The target is a DUF433 domain-containing protein from Cyanobacteriota.

Target sequence: MNSKLVESLTDAIIALPKDDYDLFQNTLVSKTIQKTPGVCGGYACIRDTRIPVWTIVSLIQQGANDQELLIDFEGLTGLDLLICRKYYQTHLEEIDTLILSHAQEKDWDV

Starting nanobody, numbered sequentially rather than by an antibody scheme: EVQLVESGGGLVQPGRSLTLSCAASGFDFEVATLGWYRQAPGKQRELVAAILGTTTRYADSVKGRFTISRDNAKNSIYLQMNSLRPEDTALYYCARILVTIFSPEIVWGQGTQVTVSS

Predicted complex (target, then binder):
Amino acid sequence: MNSKLVESLTDAIIALPKDDYDLFQNTLVSKTIQKTPGVCGGYACIRDTRIPVWTIVSLIQQGANDQELLIDFEGLTGLDLLICRKYYQTHLEEIDTLILSHAQEKDWDV
Amino acid sequence: EVQLVESGGGLVQPGRSLTLSCAASGFDFEVATLGWYRQAPGKQRELVAAILGTTTRYADSVKGRFTISRDNAKNSIYLQMNSLRPEDTALYYCARILVTIFSPEIVWGQGTQVTVSS
């Protein structure tokens, strides 16, 4: 744990002009949320995990809080959950469509 | 606590229209995934239409004929059924759909019967 590094990075982020801060946020989302063929069906996933963004969003909408999510999904961080929320804000139709595609009962044809 | 109350079912002739209503309570309606399922005699229950926010999904068999909608002020969803056919005869259920990484968990209403017959 490197407190001087963390303090320096935090100071730099806080000092960003608005346009650069917006770019930082979008860059953080694009580096964290990945669409990789063969992973999560090619849909948006968190970093190099097998955890889809749509799953996290659906659970949040059902009332899950961050602590419950961090317990249920090993390897997730609080930052991952913040980024999922940010991604959803700008990708509503994409994520809602994925959630709805999983609304069918499990004993349907494969 | 969760309540889903369907209404609007009945006997109608083929080619006619019918509107089903579902009043919901006991959960955060505006962020919920909601839908209509139906079960015909001797068949499995099937998804007819689902809605989340403004995004909708329809079964292929009803696409272009049925329209799901929501009214957040009334905590209600609706199913407008046009050009009804005898094969649409079923018990129609309003549902709250709890989508998970496993199978969805579904909370059902009591159902309302729709019968399409001459």

All structures and binding outcomes here are computed predictions, and none has been tested experimentally.

## Round 1: I97→E

The substitution I97→E in CDR3 is predicted to bind worse than the starting design, which remains the template. The isoleucine rests against target A103, whereas the glutamate variant cannot be placed reliably. An alanine methyl group offers nothing to a carboxylate, so the likely cost is putting a charge in a nonpolar contact.

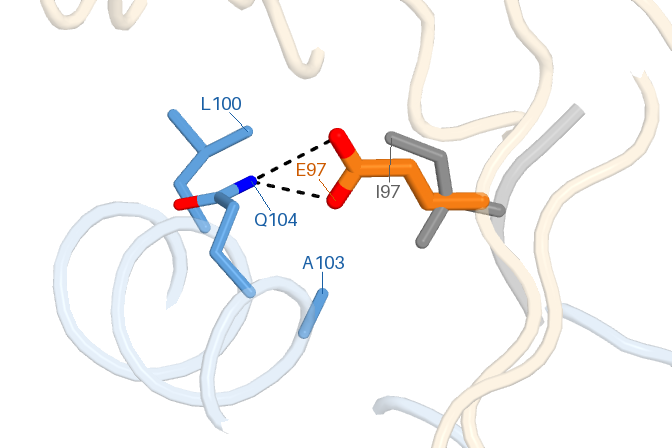
Binder I97→E beside target L100, A103 and Q104, with the old side chain gray, the new one orange and target residues blue. The close-ups each come from a single predicted structure, whose polar contacts are dashed; the discussion ignores those that don't recur across predictions.

## Round 2: R57→V and V99→L

Combining R57→V in CDR2 with V99→L in CDR3 ranks lower, and neither is kept. In the template, R57 lies against target L100 and S101 and hydrogen-bonds to Q104. Binder V99 contacts target W54, I99 and H102 while its backbone bonds to S58 and Q62. The variant has no dependable bound model. Valine may lack the reach and polarity of arginine, or leucine may crowd a snug site, but the two effects cannot be separated.

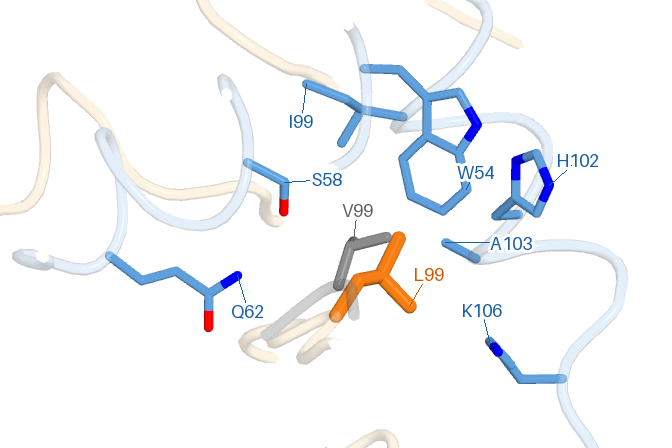
Binder V99→L among target W54, S58, Q62, I99 and H102.

## Round 3: R57→T and S103→D

R57→T with the CDR3 substitution S103→D gives a poorer predicted binder, so the template stands. Binder S103 only grazes target K106, and although aspartate could in principle pair with that lysine, no convincing complex emerges to show it. Threonine is probably too short to reproduce the arginine's contacts with target L100, S101 and Q104, though either substitution could be responsible.

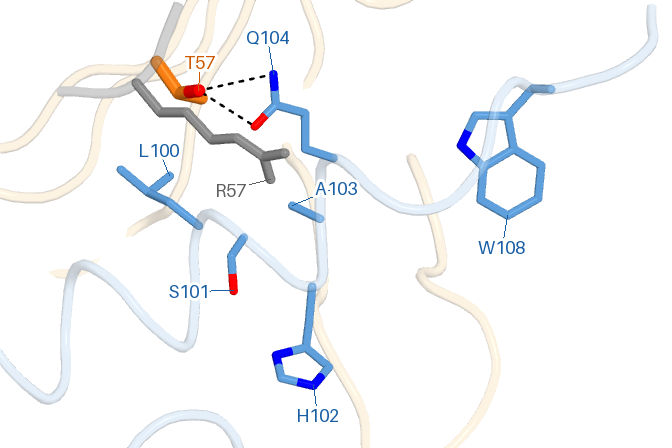
Binder R57→T near target L100, S101 and Q104.

## Round 4: T100→S

T100→S in CDR3 is predicted to boost binding, and the variant becomes the template. Threonine makes only glancing contact with target W54, and serine brushes both W54 and H102. Further along the loop, binder P104 gains contact with target E105. Since serine itself contributes so little surface, removing the branching methyl may help by letting the loop settle differently.

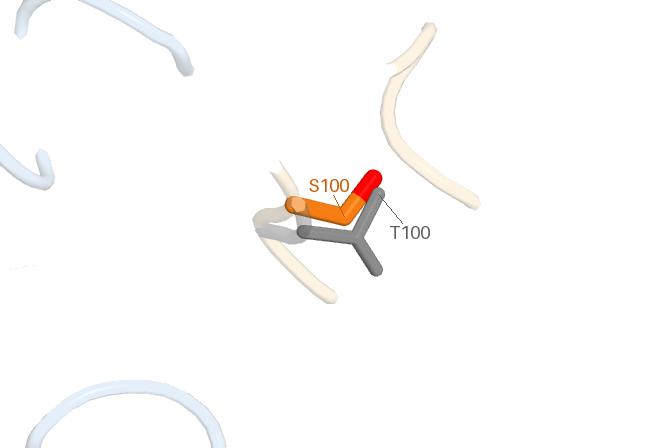
Binder T100→S, with no target residue close enough to be drawn.

## Round 5: A50→F

With A50→F in CDR2, the design ranks far lower and is set aside. The alanine just reaches target L100, and the phenylalanine variant yields no trustworthy binding geometry. An aromatic ring can suit a neighbouring leucine, but here there is probably no room for one.

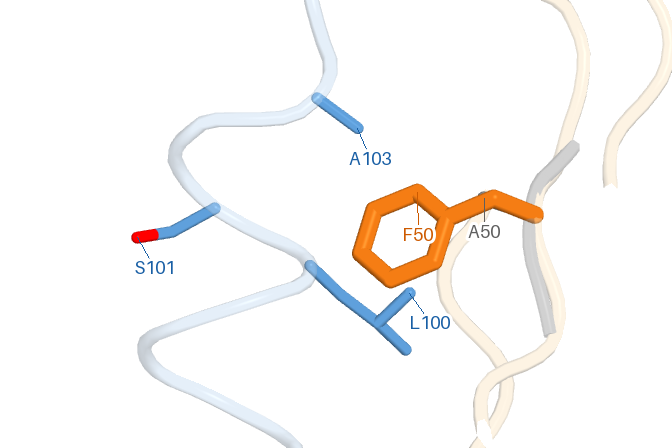
Binder A50→F, laid onto the earlier design's pose, beside target L100, S101 and A103.

## Round 6: G53→R and I101→M

G53→R in CDR2 and I101→M in CDR3 together make a better predicted binder, and both enter the template. Glycine has no consistent partner, whereas arginine lightly contacts target Y88, L92 and D96, bringing positive charge near an acidic helical residue. At binder position 101, isoleucine meets target W54 and T55, and methionine retains only T55. Target A103 also gains contact with binder V99 and loses it with L47. Charge complementarity and a more flexible CDR3 side chain are both plausible contributors, but neither is tested alone.

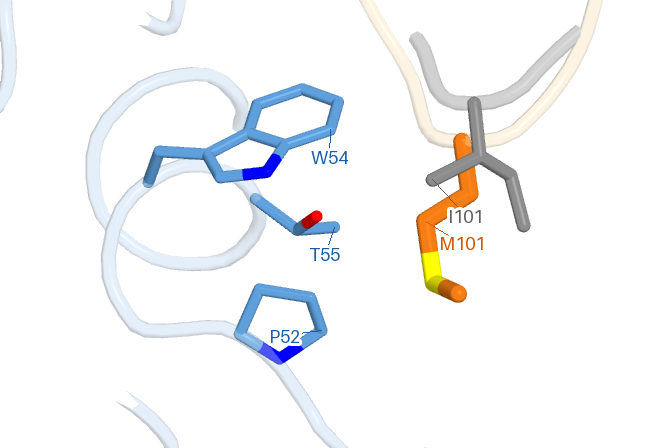
Binder I101→M next to target P52, W54 and T55.

## Round 7: R57→K

R57→K leaves the ranking about the same and is not adopted. Lysine still lies along target L100 and S101, but lacks the arginine's hydrogen bonds to their backbone and its contact with target Q104. Binder I106 also loses contact with target E105. This tolerance suggests that a long, positively charged side chain matters more here than those particular bonds.

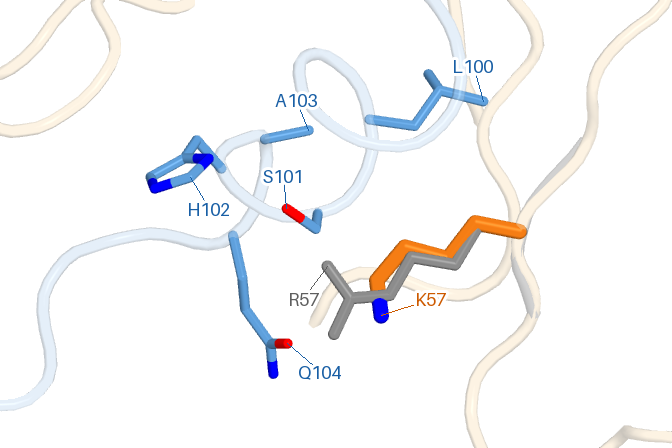
Binder R57→K alongside target L100, S101 and Q104.

## Round 8: L52→I and R53→K

The CDR2 pair L52→I and R53→K is predicted to diminish binding, leaving the template as it is. Isoleucine meets the same target residues as leucine, D96, I99 and L100. Lysine settles against target Y88, replacing the arginine's light contacts with Y88, L92 and D96. Elsewhere, binder R57 loses its bonds to the target backbone, and binder P104 parts from target Q104. These conservative substitutions may shift the fit across the interface, though their individual shares are unknown.

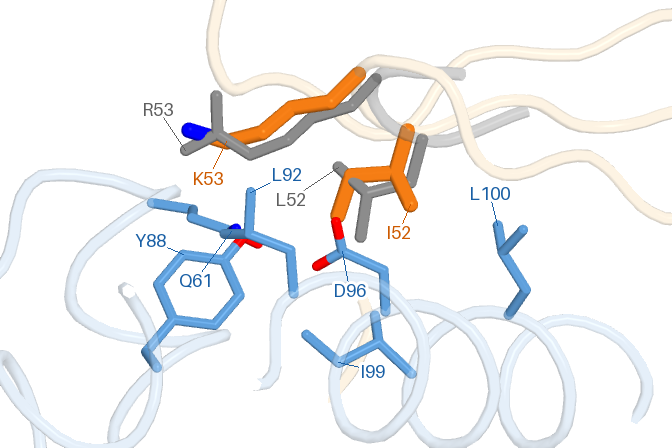
Binder L52→I and R53→K with target Y88, L92, D96, I99 and L100.

## Round 9: P104→K

P104→K in CDR3 ranks higher and is carried forward. Proline sits against target A103, Q104 and E105, while lysine concentrates on A103, touching it and hydrogen-bonding to its backbone. Binder R57 gains a bond to target Q104, and binder V99 and S100 gain contacts with target W54 and L59, respectively. In exchange, binder Y37 and R57 lose their bonds to the target backbone. Replacing proline frees the main chain and adds hydrogen-bond donors, which may let the loop seat more favorably.

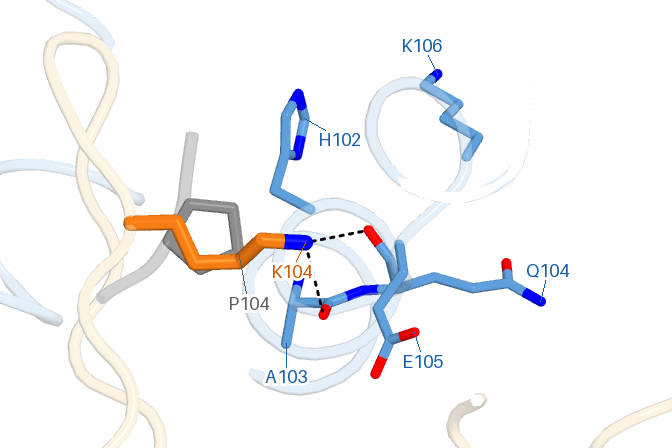
Binder P104→K near target H102, A103, Q104 and E105.

## Round 10: I51→W

I51→W in CDR2 produces a far poorer predicted binder and is dropped. Isoleucine has only marginal contact with target L100, and with tryptophan the bound arrangement becomes uncertain. This position usually faces into the nanobody fold, so a bulky indole may distort the support for CDR2.

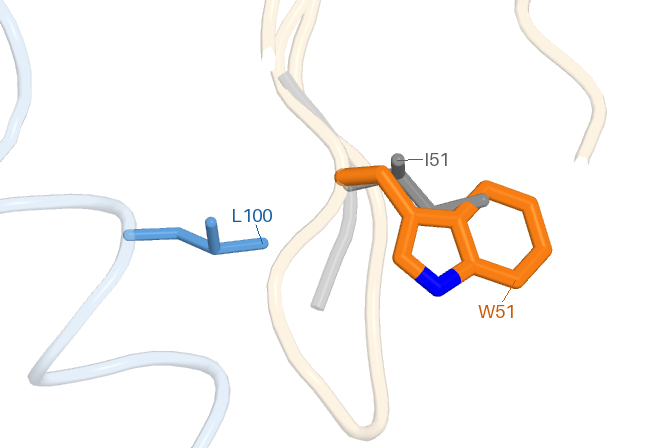
Binder I51→W, laid onto the earlier design's pose, near target L100.

## Round 11: L98→N and K104→N

The CDR3 variant carrying L98→N and K104→N is predicted to bind worse, and the template keeps both residues. Binder N98 still touches target Q62, and N104 hydrogen-bonds to the backbone of target H102 as well as A103. Binder V99 even gains contacts with target I99 and A103. However, binder S100 leaves target L59, binder M101 loses its backbone bond to target T55, and binder F102 leaves target F73. Loosening the middle of the loop may outweigh the gains, with either substitution a possible cause.

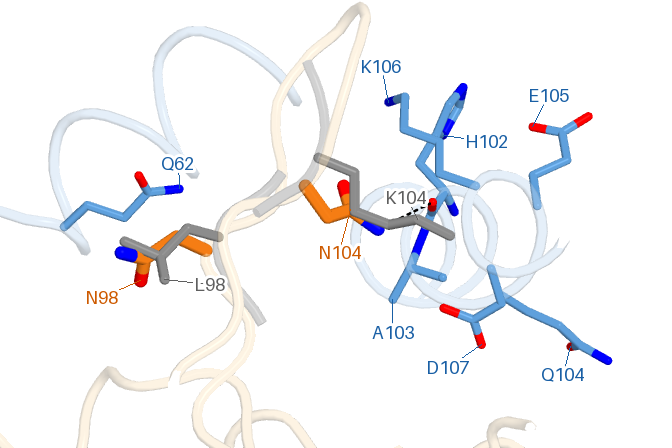
Binder K104→N and L98→N with target Q62, H102, A103 and Q104.

## Round 12: F102→H

Predicted binding is essentially unchanged by F102→H in CDR3, so the template retains phenylalanine. Both rings lie against F73 in a target loop, suggesting that a smaller, more polar ring can supply this contact.

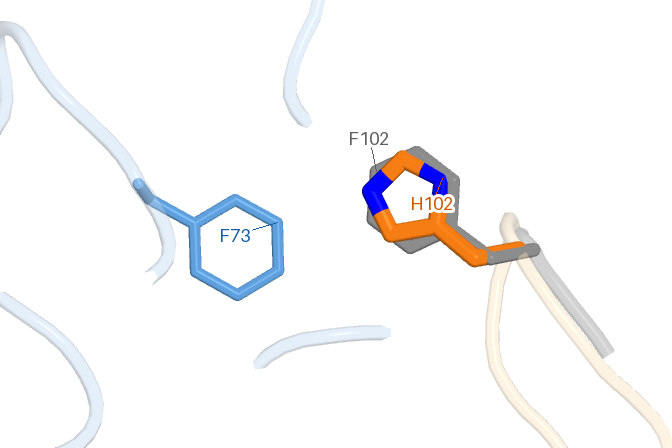
Binder F102→H beside target F73.

## Round 13: I106→V

I106→V, late in CDR3, ranks about level with the template and is not taken up. Neither side chain holds a persistent target contact, which probably explains why trimming one carbon matters so little.

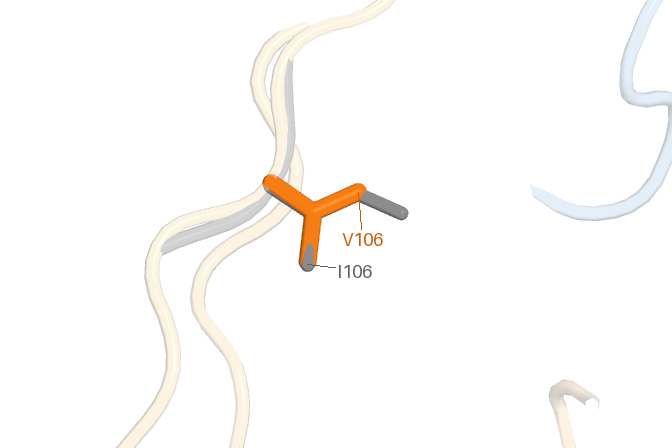
Binder I106→V, with no target residue near enough to be drawn.

## Round 14: V99→E

V99→E ranks lower, and valine stays. Glutamate preserves the backbone bonds to target S58 and Q62 and the contact with H102, but exchanges target W54 for I99 and bonds to the backbone of A103. Framework residues Y37 and L47 of the binder also regain contact with target A103. The added interactions apparently fail to repay the cost of moving a charge out of water and giving up nonpolar contact with the tryptophan.

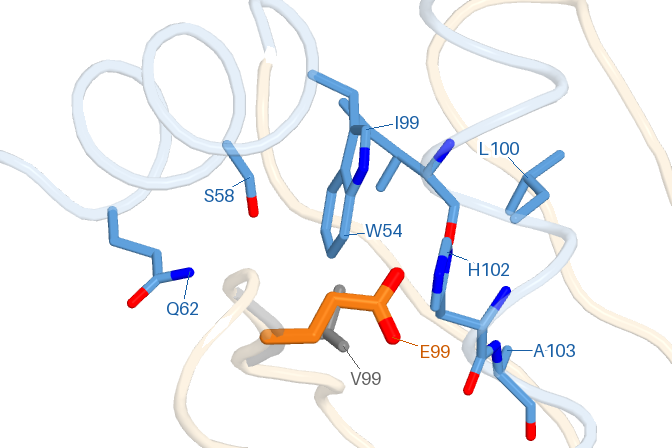
Binder V99→E among target W54, S58, Q62, I99, H102 and A103.

## Round 15: F102→Y

F102→Y is predicted to bind about as well as the template, which is unchanged. Tyrosine keeps the contact with target F73, and its hydroxyl brings no evident benefit. Together with the histidine result, this suggests that several flat rings serve equally well.

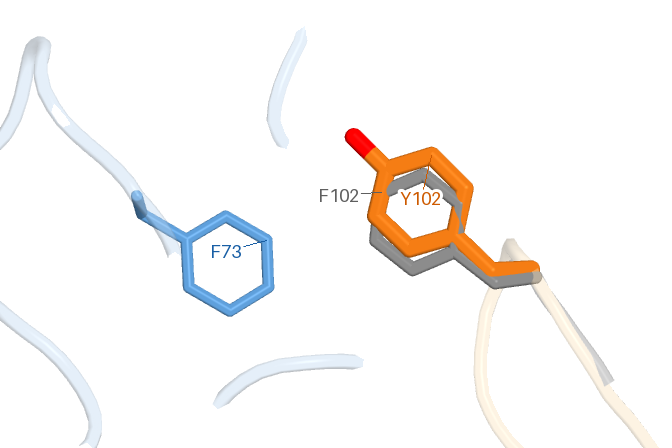
Binder F102→Y beside target F73.

## Round 16: L98→M

L98→M makes no appreciable difference to the ranking, so leucine is retained. Methionine rests on target Q62 as leucine does, while neighbouring binder V99 trades target H102 for A103. Either nonpolar side chain seems able to cover the glutamine.

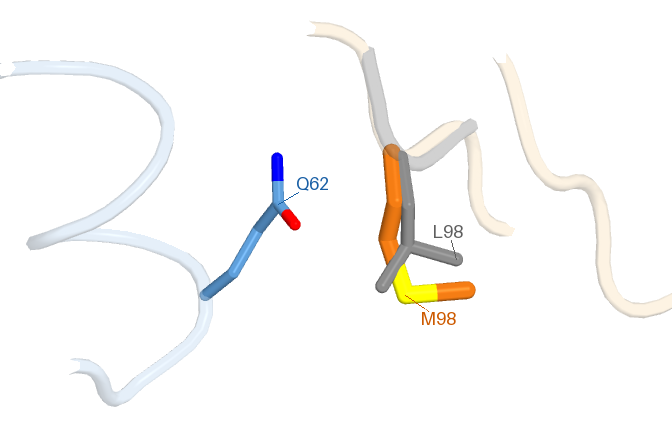
Binder L98→M against target Q62.

## The final design and what the target favors

The overall best is the round 9 template, carrying G53→R, T100→S, I101→M and P104→K. It ranks far higher than the start, and its interface is modelled with confidence. In the final model, binder R53 rests on target L92 and forms a salt bridge with D96.

Final sequence: EVQLVESGGGLVQPGRSLTLSCAASGFDFEVATLGWYRQAPGKQRELVAAILRTTTRYADSVKGRFTISRDNAKNSIYLQMNSLRPEDTALYYCARILVSMFSKEIVWGQGTQVTVSS

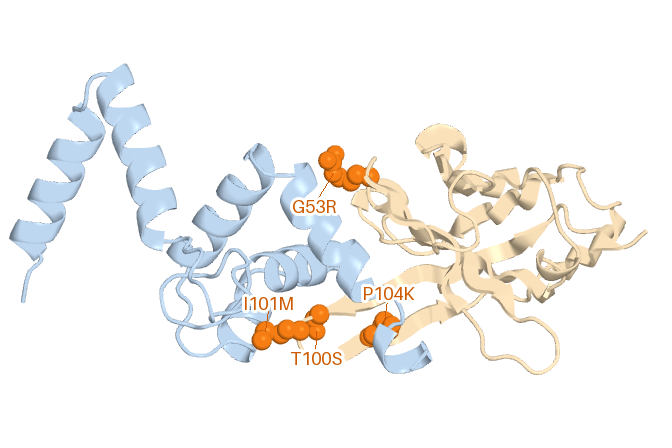
The whole final complex, with the target pale blue, the binder pale orange and side chains that differ from the start shown as orange spheres.

In CDR2, the predictions favor L52 and T55 against the target helix bearing D96 and L100, flanked by long basic residues: arginine at 53, and arginine or lysine at 57. Binder position 50 is best left small and 51 aliphatic, since a large aromatic at either ranks far lower.

In CDR3, they favor nonpolar I97 against target A103, leucine or methionine at 98 against target Q62, and a compact V99 against target W54 and H102, with its backbone bonded to S58 and Q62. The rest of the loop does best with a small serine at 100, an aromatic ring at 102 for target F73, and lysine rather than proline at 104, bonded to the backbone of target A103. Binder M101 covers target P52 and T55, although its predicted benefit is seen only together with R53. The predictions argue against glutamate at binder positions 97 and 99, even where it adds a hydrogen bond.